The binder covered a patch on a CBS domain-containing protein from Haloarculaceae. The patch ran from a helix with exposed acidic side chains, across a loop with several nonpolar ones, to the neighboring strands and turns.

Target sequence: MSEATVADCMTEPVLTVTADDQALDVAAAMDDQSIKSVVIVDEACQPAGILTSTDYVRMTADGVDPTEATVGEHMVTDIVTTSPDTELSRVASRMRANDISHVPVVDDENRVTGIVSATDLTVHLADD

Starting binder, an 84-residue minibinder: SEAELAFVLKQVRGVVKKAEKIKRPKSKQIFLKNNIKSLSHRSAPKSGERFKRILKEAGGDPEKMLSLLQAYLKELEAAYGAAQ

Predicted starting complex, target first:
């Protein structure tokens, strides 16, 4: 498998938001940037949660009004993170083990610096 | 340090480049606000203070955030070129 690391293929800059951001505004930002996930951060820019396009489908199915909802009310809080130094095979294994396709990347101070997705991994493998 | 300058230059260049392509003002505002705030925490104190000043001066206006960040980028490019 590749000896490449998360830093080699992760998405930068990442779209981060705060928990009190309106769900509609965040969806519009995701659409504008053609991205499928955002990381919710606290005041120290540490990860508090994640929200994905799939979560928006769930919110729609549940009848959530995105003009009245905040991302904090609907974010997934049981999140897994990785570091830029992590080998891609390890993060792929973690995605599989946790049934997730987006993993926030944090620095040594637990601050969000990027995001790595299953798509990023697939693109990397296709280029190798 | 030169490593810090290189880090900040790379980050600001990436943020500016992406922000210039964002169409919706609200989307641009969210992107810029959060990335500038993130960089204020991830940078050495001098750069961190500049990012905080940009946020304060812009007052939530995405075009002003972008303009101030573009001005800082020019300074960073000049400083990096002089260090080479």
């Amino acid at each position: 498998m590749s000896e490449a690391t998360v830093a080699d293929c992760m998405t930068e800059p990442v779209l981060t938001v705060t928990a009190d951001d309106q769900a509609l505004d965040v969806a519009a930002a995701m659409d504008d940037q053609s991205i499928k996930s955002v990381v919710i951060v606290d005041e120290a820019c540490q990860p508090a949660g994640i929200l994905t396009s799939t979560d928006y489908v769930r919110m729609t199915a549940d009848g959530v009004d995105p003009t009245e909802a905040t991302v904090g009310e609907h974010m997934v809080t049981d999140i897994v993170t990785t570091s830029p130094d992590t080998e891609l095979s390890r993060v792929a294994s973690r995605m599989r083990a946790n049934d997730i396709s987006h993993v926030p990347v944090v620095d040594d101070e637990n601050r969000v610096t990027g995001i790595v997705s299953a798509t990023d991994l697939t693109v990397h493998l296709a280029d190798d | 340090s030169e490593a810090e300058l290189a880090f900040v230059l790379k980050q600001v260049r990436g943020v500016v480049k992406k922000a210039e392509k964002i169409k919706r003002p609200k989307s641009k505002q969210i992107f810029l606000k959060n990335n500038i705030k993130s960089l204020s925490h991830r940078s050495a104190p001098k750069s961190g203070e500049r990012f905080k000043r940009i946020l304060k001066e812009a007052g939530g206006d995405p075009e002003k955030m972008l303009s101030l960040l573009q001005a800082y980028l020019k300074e960073l490019e000049a400083a990096y070129g002089a260090a080479q």

The binder's second helix lay along this surface, with further contacts from its first helix and the connecting loop. Nothing was measured in a lab: the structures were computed, and each effect was judged from those predictions. All substitutions were in the binder, each made on the best design so far and compared with it.

## Design 1: Ser38Tyr

Ser38Tyr, in the second helix, left predicted binding about the same. Serine had only grazed the target's Cys45 and Val112, whereas tyrosine packed against Cys45 and Thr113 and hydrogen-bonded to Thr113. However, the binder's His41 and Arg42 lost their packing on those same residues, suggesting a trade with no net gain. Ser38 stayed.

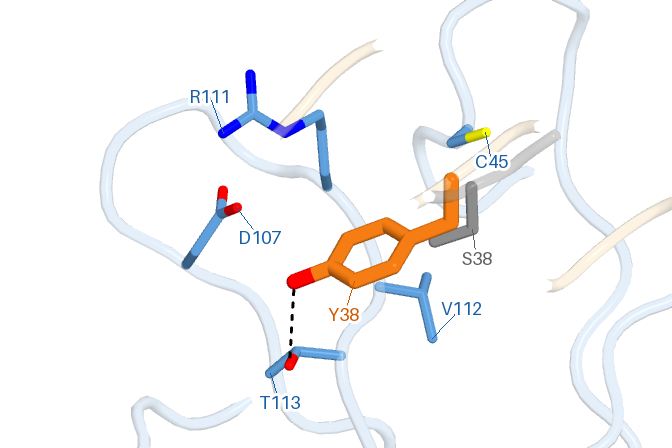
Ser38Tyr near the target's Cys45, Val112 and Thr113, with the old side chain gray, the new one orange and target residues blue. Here and below, any dashes link polar atoms that lie close in one sampled model; the discussion ignores those that don't recur across predictions.

## Design 2: Ser27Arg

With Ser27Arg, the design was predicted to bind far worse. This second-helix serine had sat against the target's Ala29 and Asp32, hydrogen-bonding to the latter. The arginine design could not be placed reliably on the target. A positive charge might seem to suit an acidic helix, but the long side chain probably lacked room.

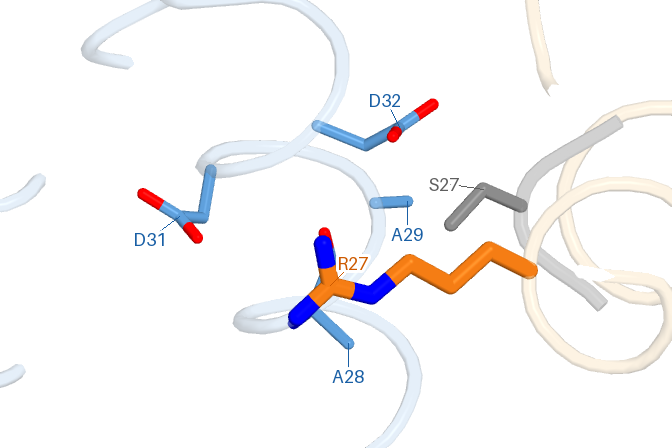
Ser27Arg beside the target's Ala29 and Asp32.

## Design 3: Arg42Tyr

Arg42Tyr was predicted to diminish binding. Arginine, far along the second helix, had packed against the target's Thr113. With tyrosine, the binder's position was uncertain, so no new contacts could be read. A rigid ring may have been a poor replacement for a long, flexible chain.

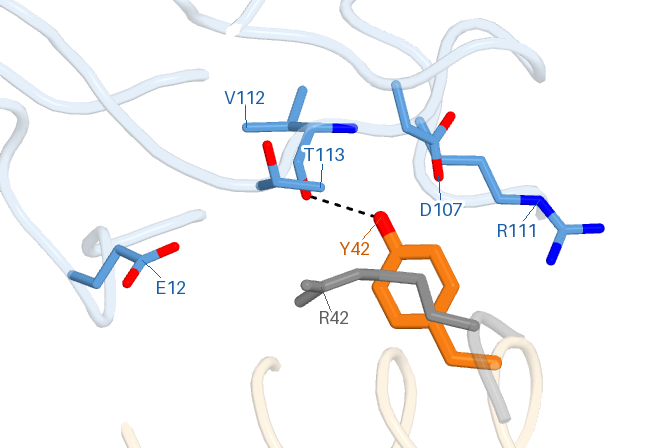
Arg42Tyr near the target's Arg111 and Thr113.

## Design 4: Gly14Val

Gly14Val, in the first helix, made little difference to predicted binding. Valine rested on the target's Pro13, which glycine had scarcely reached. Meanwhile the binder's Lys18 came off the target's Gln33, and its Asn35 lost a hydrogen bond to the backbone of the target's Val14. These losses may have canceled the nonpolar gain, and glycine was retained.

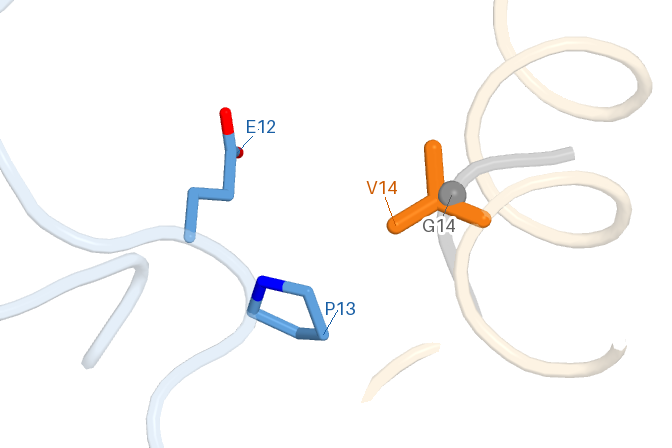
Gly14Val beside the target's Glu12 and Pro13.

## Design 5: Arg24Tyr

Predicted binding was essentially unchanged by Arg24Tyr, in the connecting loop. Arginine had formed salt bridges with the target's Asp31 and Asp32, packed on Ala28 and Asp32, and hydrogen-bonded to the Ala28 backbone. Its own backbone had bonded to Asp32. Tyrosine kept only the packing on Asp32, hinting that the salt bridges contributed little, as is common when charges are exposed to water. Arg24 stayed.

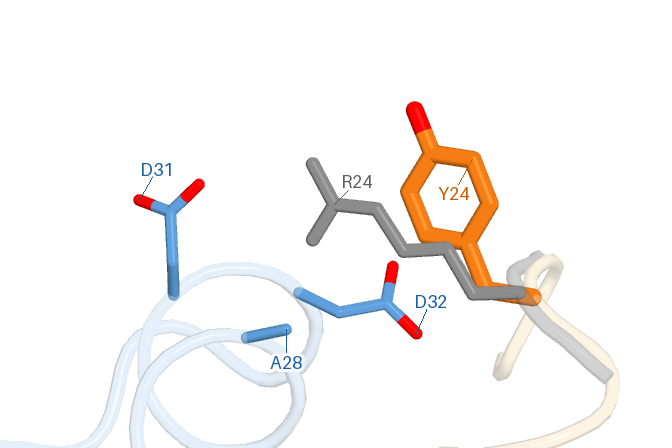
Arg24Tyr near the target's Ala28, Asp31 and Asp32.

## Design 6: Arg42Met

The Arg42Met design was predicted to bind worse. Methionine merely brushed the target's Arg111 and Thr113, losing arginine's packing on Thr113, and the binder's Lys18 left the target's Gln33. Length and flexibility alone apparently could not replace arginine.

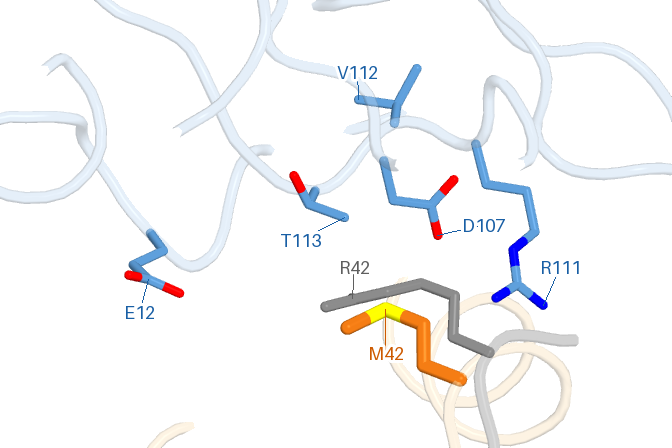
Arg42Met near the target's Arg111 and Thr113.

## Design 7: Lys26Asp

Lys26Asp was predicted to diminish binding. Lysine, early in the second helix, had lain against the target's Asp25 and formed a salt bridge with it. The aspartate design yielded no dependable arrangement of the complex. Reversing the charge plausibly turned attraction into repulsion, while the shorter chain offered less packing.

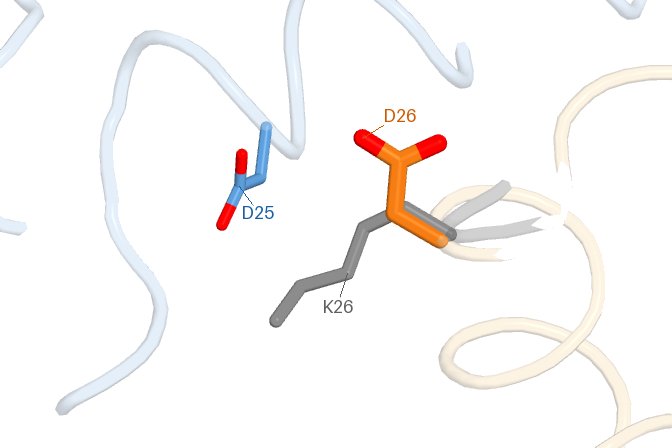
Lys26Asp beside the target's Asp25.

## Design 8: Arg42Lys

Arg42Lys was also predicted to bind worse. Lysine preserved the positive charge, yet the binder could no longer be positioned with confidence. Taken with tyrosine and methionine, this suggested a need for arginine's particular reach or flat guanidinium group, though its packing on the target's Thr113 did not fully explain the preference.

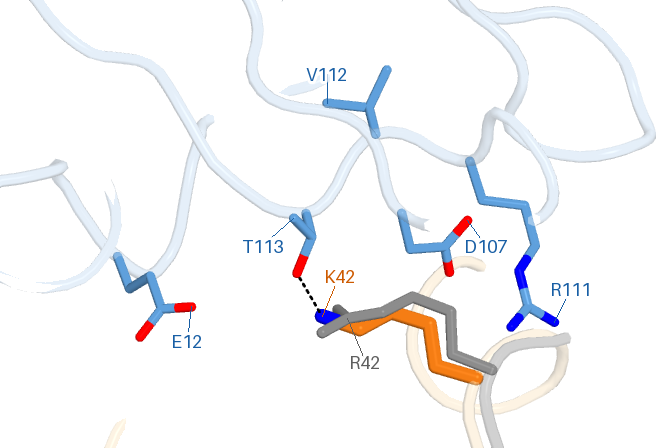
Arg42Lys near the target's Arg111, Val112 and Thr113.

## Design 9: Asn34Gln

Asn34Gln, midway along the second helix, was predicted to boost binding. Asparagine had packed on the target's Thr16 and hydrogen-bonded to its backbone. Glutamine still packed on and bonded to Thr16, but also reached Val17, and the binder's Lys37 gained contact with the target's Cys45. The extra methylene seemed to add nonpolar contact while preserving an amide for hydrogen bonding. This became the best design so far.

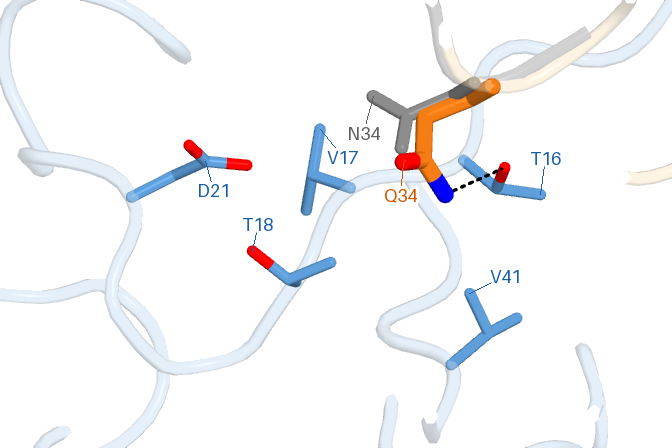
Asn34Gln beside the target's Thr16 and Val17.

## Design 10: Arg24Tyr with Gln34

Arg24Tyr, now alongside Gln34, again left predicted binding about level. Tyrosine gave up the salt bridges and the target's Ala28, but kept the packing and the backbone hydrogen bond to Asp32. Elsewhere gains and losses were mixed: the binder's Ser27, for example, exchanged a hydrogen bond to the target's Ala29 backbone for one to Gln33. The substitution was not kept.

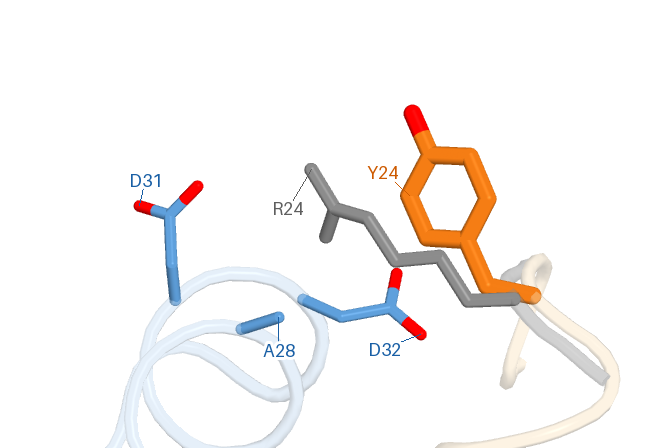
Arg24Tyr in the Gln34 design, near the target's Ala28, Asp31 and Asp32.

## Design 11: Arg24Ser

With Arg24Ser, the design was predicted to bind worse. Serine lost arginine's salt bridges and hydrogen bonds and hardly reached the target's Asp32. Since tyrosine had shed the charge without a penalty, the likelier problem was too little bulk to rest against Asp32.

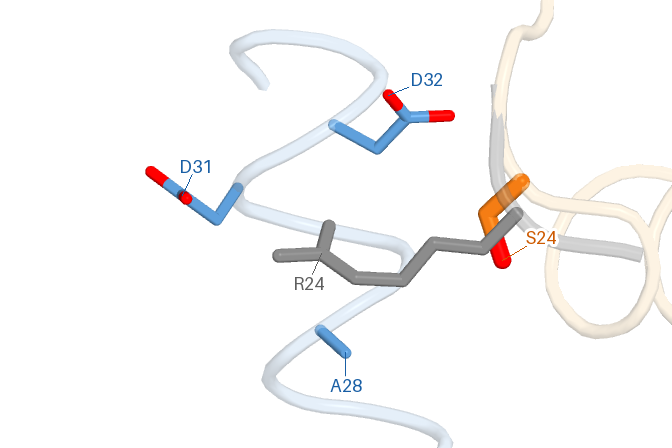
Arg24Ser near the target's Asp31 and Asp32.

## Design 12: Gln34His

Gln34His was predicted to diminish binding. Histidine kept the packing on the target's Thr16 and Val17 and added Thr18, but hydrogen-bonded to Asp21 instead of Thr16. The binder's Arg24 also lost its backbone bond to the target's Asp32. Asparagine and glutamine had both bonded to Thr16, so that link may have mattered more than wider contact. Gln34 remained.

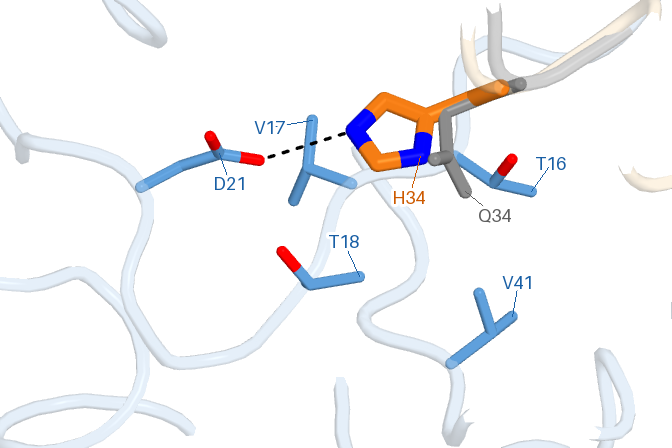
Gln34His near the target's Thr16, Val17, Thr18 and Asp21.

## Design 13: His41Leu

The His41Leu design was predicted to bind better. Histidine, in the second helix, had packed on the target's Cys45 and Arg111, with a backbone hydrogen bond to Arg111. Leucine lost that bond but kept the packing and extended it to Ala44. Alanine, cysteine and the hydrocarbon stem of arginine offer a largely nonpolar surface, which probably suited leucine better than a polar ring. With Gln34 and Leu41, this became the best design so far.

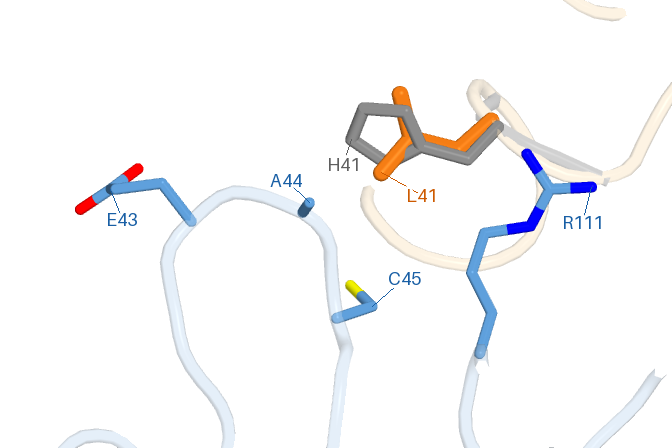
His41Leu beside the target's Ala44, Cys45 and Arg111.

## Design 14: Phe31Leu

Phe31Leu was predicted to diminish binding sharply. The phenylalanine ring, in the second helix, had rested on the target's Pro13 and Leu15. Leucine only skimmed Leu15 and Gln33, and the binder's Asn35 lost its hydrogen bond to the backbone of the target's Val14. Being nonpolar was apparently not enough, and the site seemed to need the ring's size and shape.

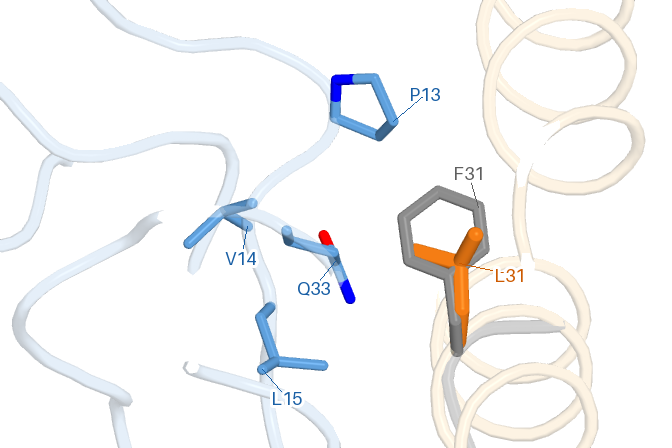
Phe31Leu near the target's Pro13, Leu15 and Gln33.

## Design 15: Arg24Asn

Arg24Asn gave a design that was predicted to bind worse. Like serine, asparagine lost arginine's contacts and just grazed the target's Asp32. The binder's Ser27 also lost its hydrogen bonds to the target's Asp32 and Ala29 backbone. A short polar side chain again seemed unable to hold the loop against the target.

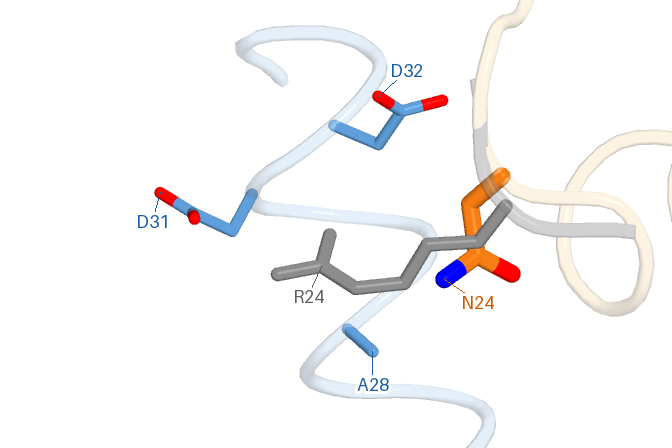
Arg24Asn near the target's Ala28, Asp31 and Asp32.

## Design 16: Ile30Gln

With Ile30Gln, the design was predicted to bind far worse. Isoleucine, in the second helix, had packed on the target's Asp25, whereas glutamine touched Val17 and hydrogen-bonded to Asp21. The binder's Lys26 gained a salt bridge with the target's Asp25, but its Phe31 came off the target's Leu15 and its Ser27 lost the bond to the Ala29 backbone. The polar side chain may have shifted the helix, disturbing more valuable contacts than it created.

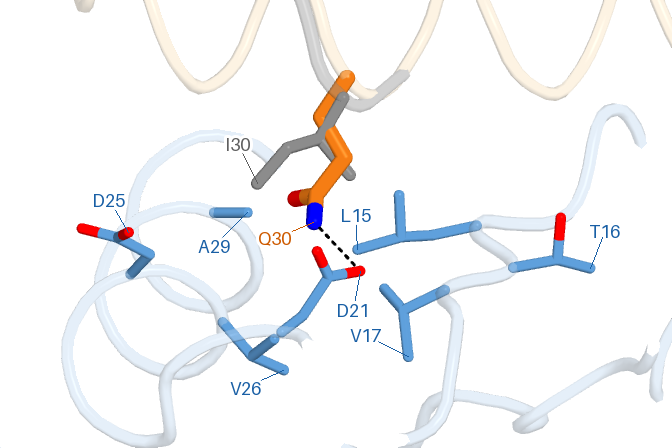
Ile30Gln near the target's Val17, Asp21 and Asp25.

## Design 17: Arg24Leu

Arg24Leu was predicted to boost binding and was kept. Leucine gave up the salt bridges and the target's Ala28 while retaining the packing and backbone hydrogen bond to Asp32. The binder's Lys23 added its own backbone bond to Asp32, and its Ser27 switched a bond from the target's Ala29 backbone to Gln33. Leucine may have supplied the bulk that serine and asparagine lacked, while letting the loop settle better than arginine or tyrosine did.

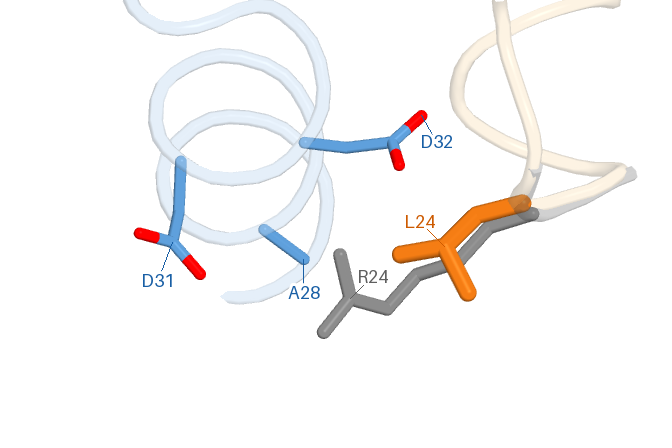
Arg24Leu beside the target's Ala28, Asp31 and Asp32.

## What the target wanted

The best design overall combined Asn34Gln, His41Leu and Arg24Leu. It was predicted to bind far better than the starting binder, with a confidently modelled interface.

Final sequence: SEAELAFVLKQVRGVVKKAEKIKLPKSKQIFLKQNIKSLSLRSAPKSGERFKRILKEAGGDPEKMLSLLQAYLKELEAAYGAAQ

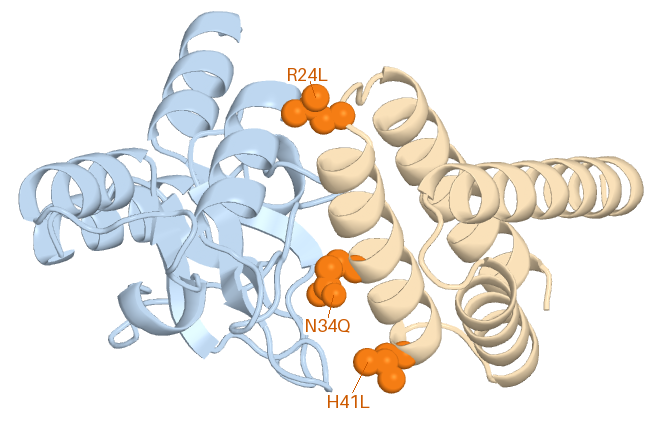
The final complex, with the target pale blue, the binder pale orange and side chains that differ from the start as orange spheres.

The predictions favored an interface carried by the binder's second helix and the loop before it. Nonpolar contact called for the ring of Phe31 on the target's Pro13 and Leu15, Leu41 on the target's Ala44, Cys45 and Arg111, and a nonpolar Ile30. Among the polar positions, a small Ser27 suited the target's Ala29 and Asp32, and Gln34 could bond to the target's Thr16 while reaching Val17. Lys26 was preferred opposite the target's Asp25, and Arg42 against its Thr113. Binder position 24 needed enough bulk to pack on the target's Asp32 but no charge, with leucine faring best.

The predictions argued against a long side chain at binder position 27, a negative charge at 26, short polar residues at 24, glutamine at 30, leucine at 31, histidine at 34 and every replacement tried for Arg42. Extra bulk at 14 or 38 brought no benefit. Overall, they favored side chains that fitted closely and preserved their neighbors' contacts over those that simply added a hydrogen bond or a charge.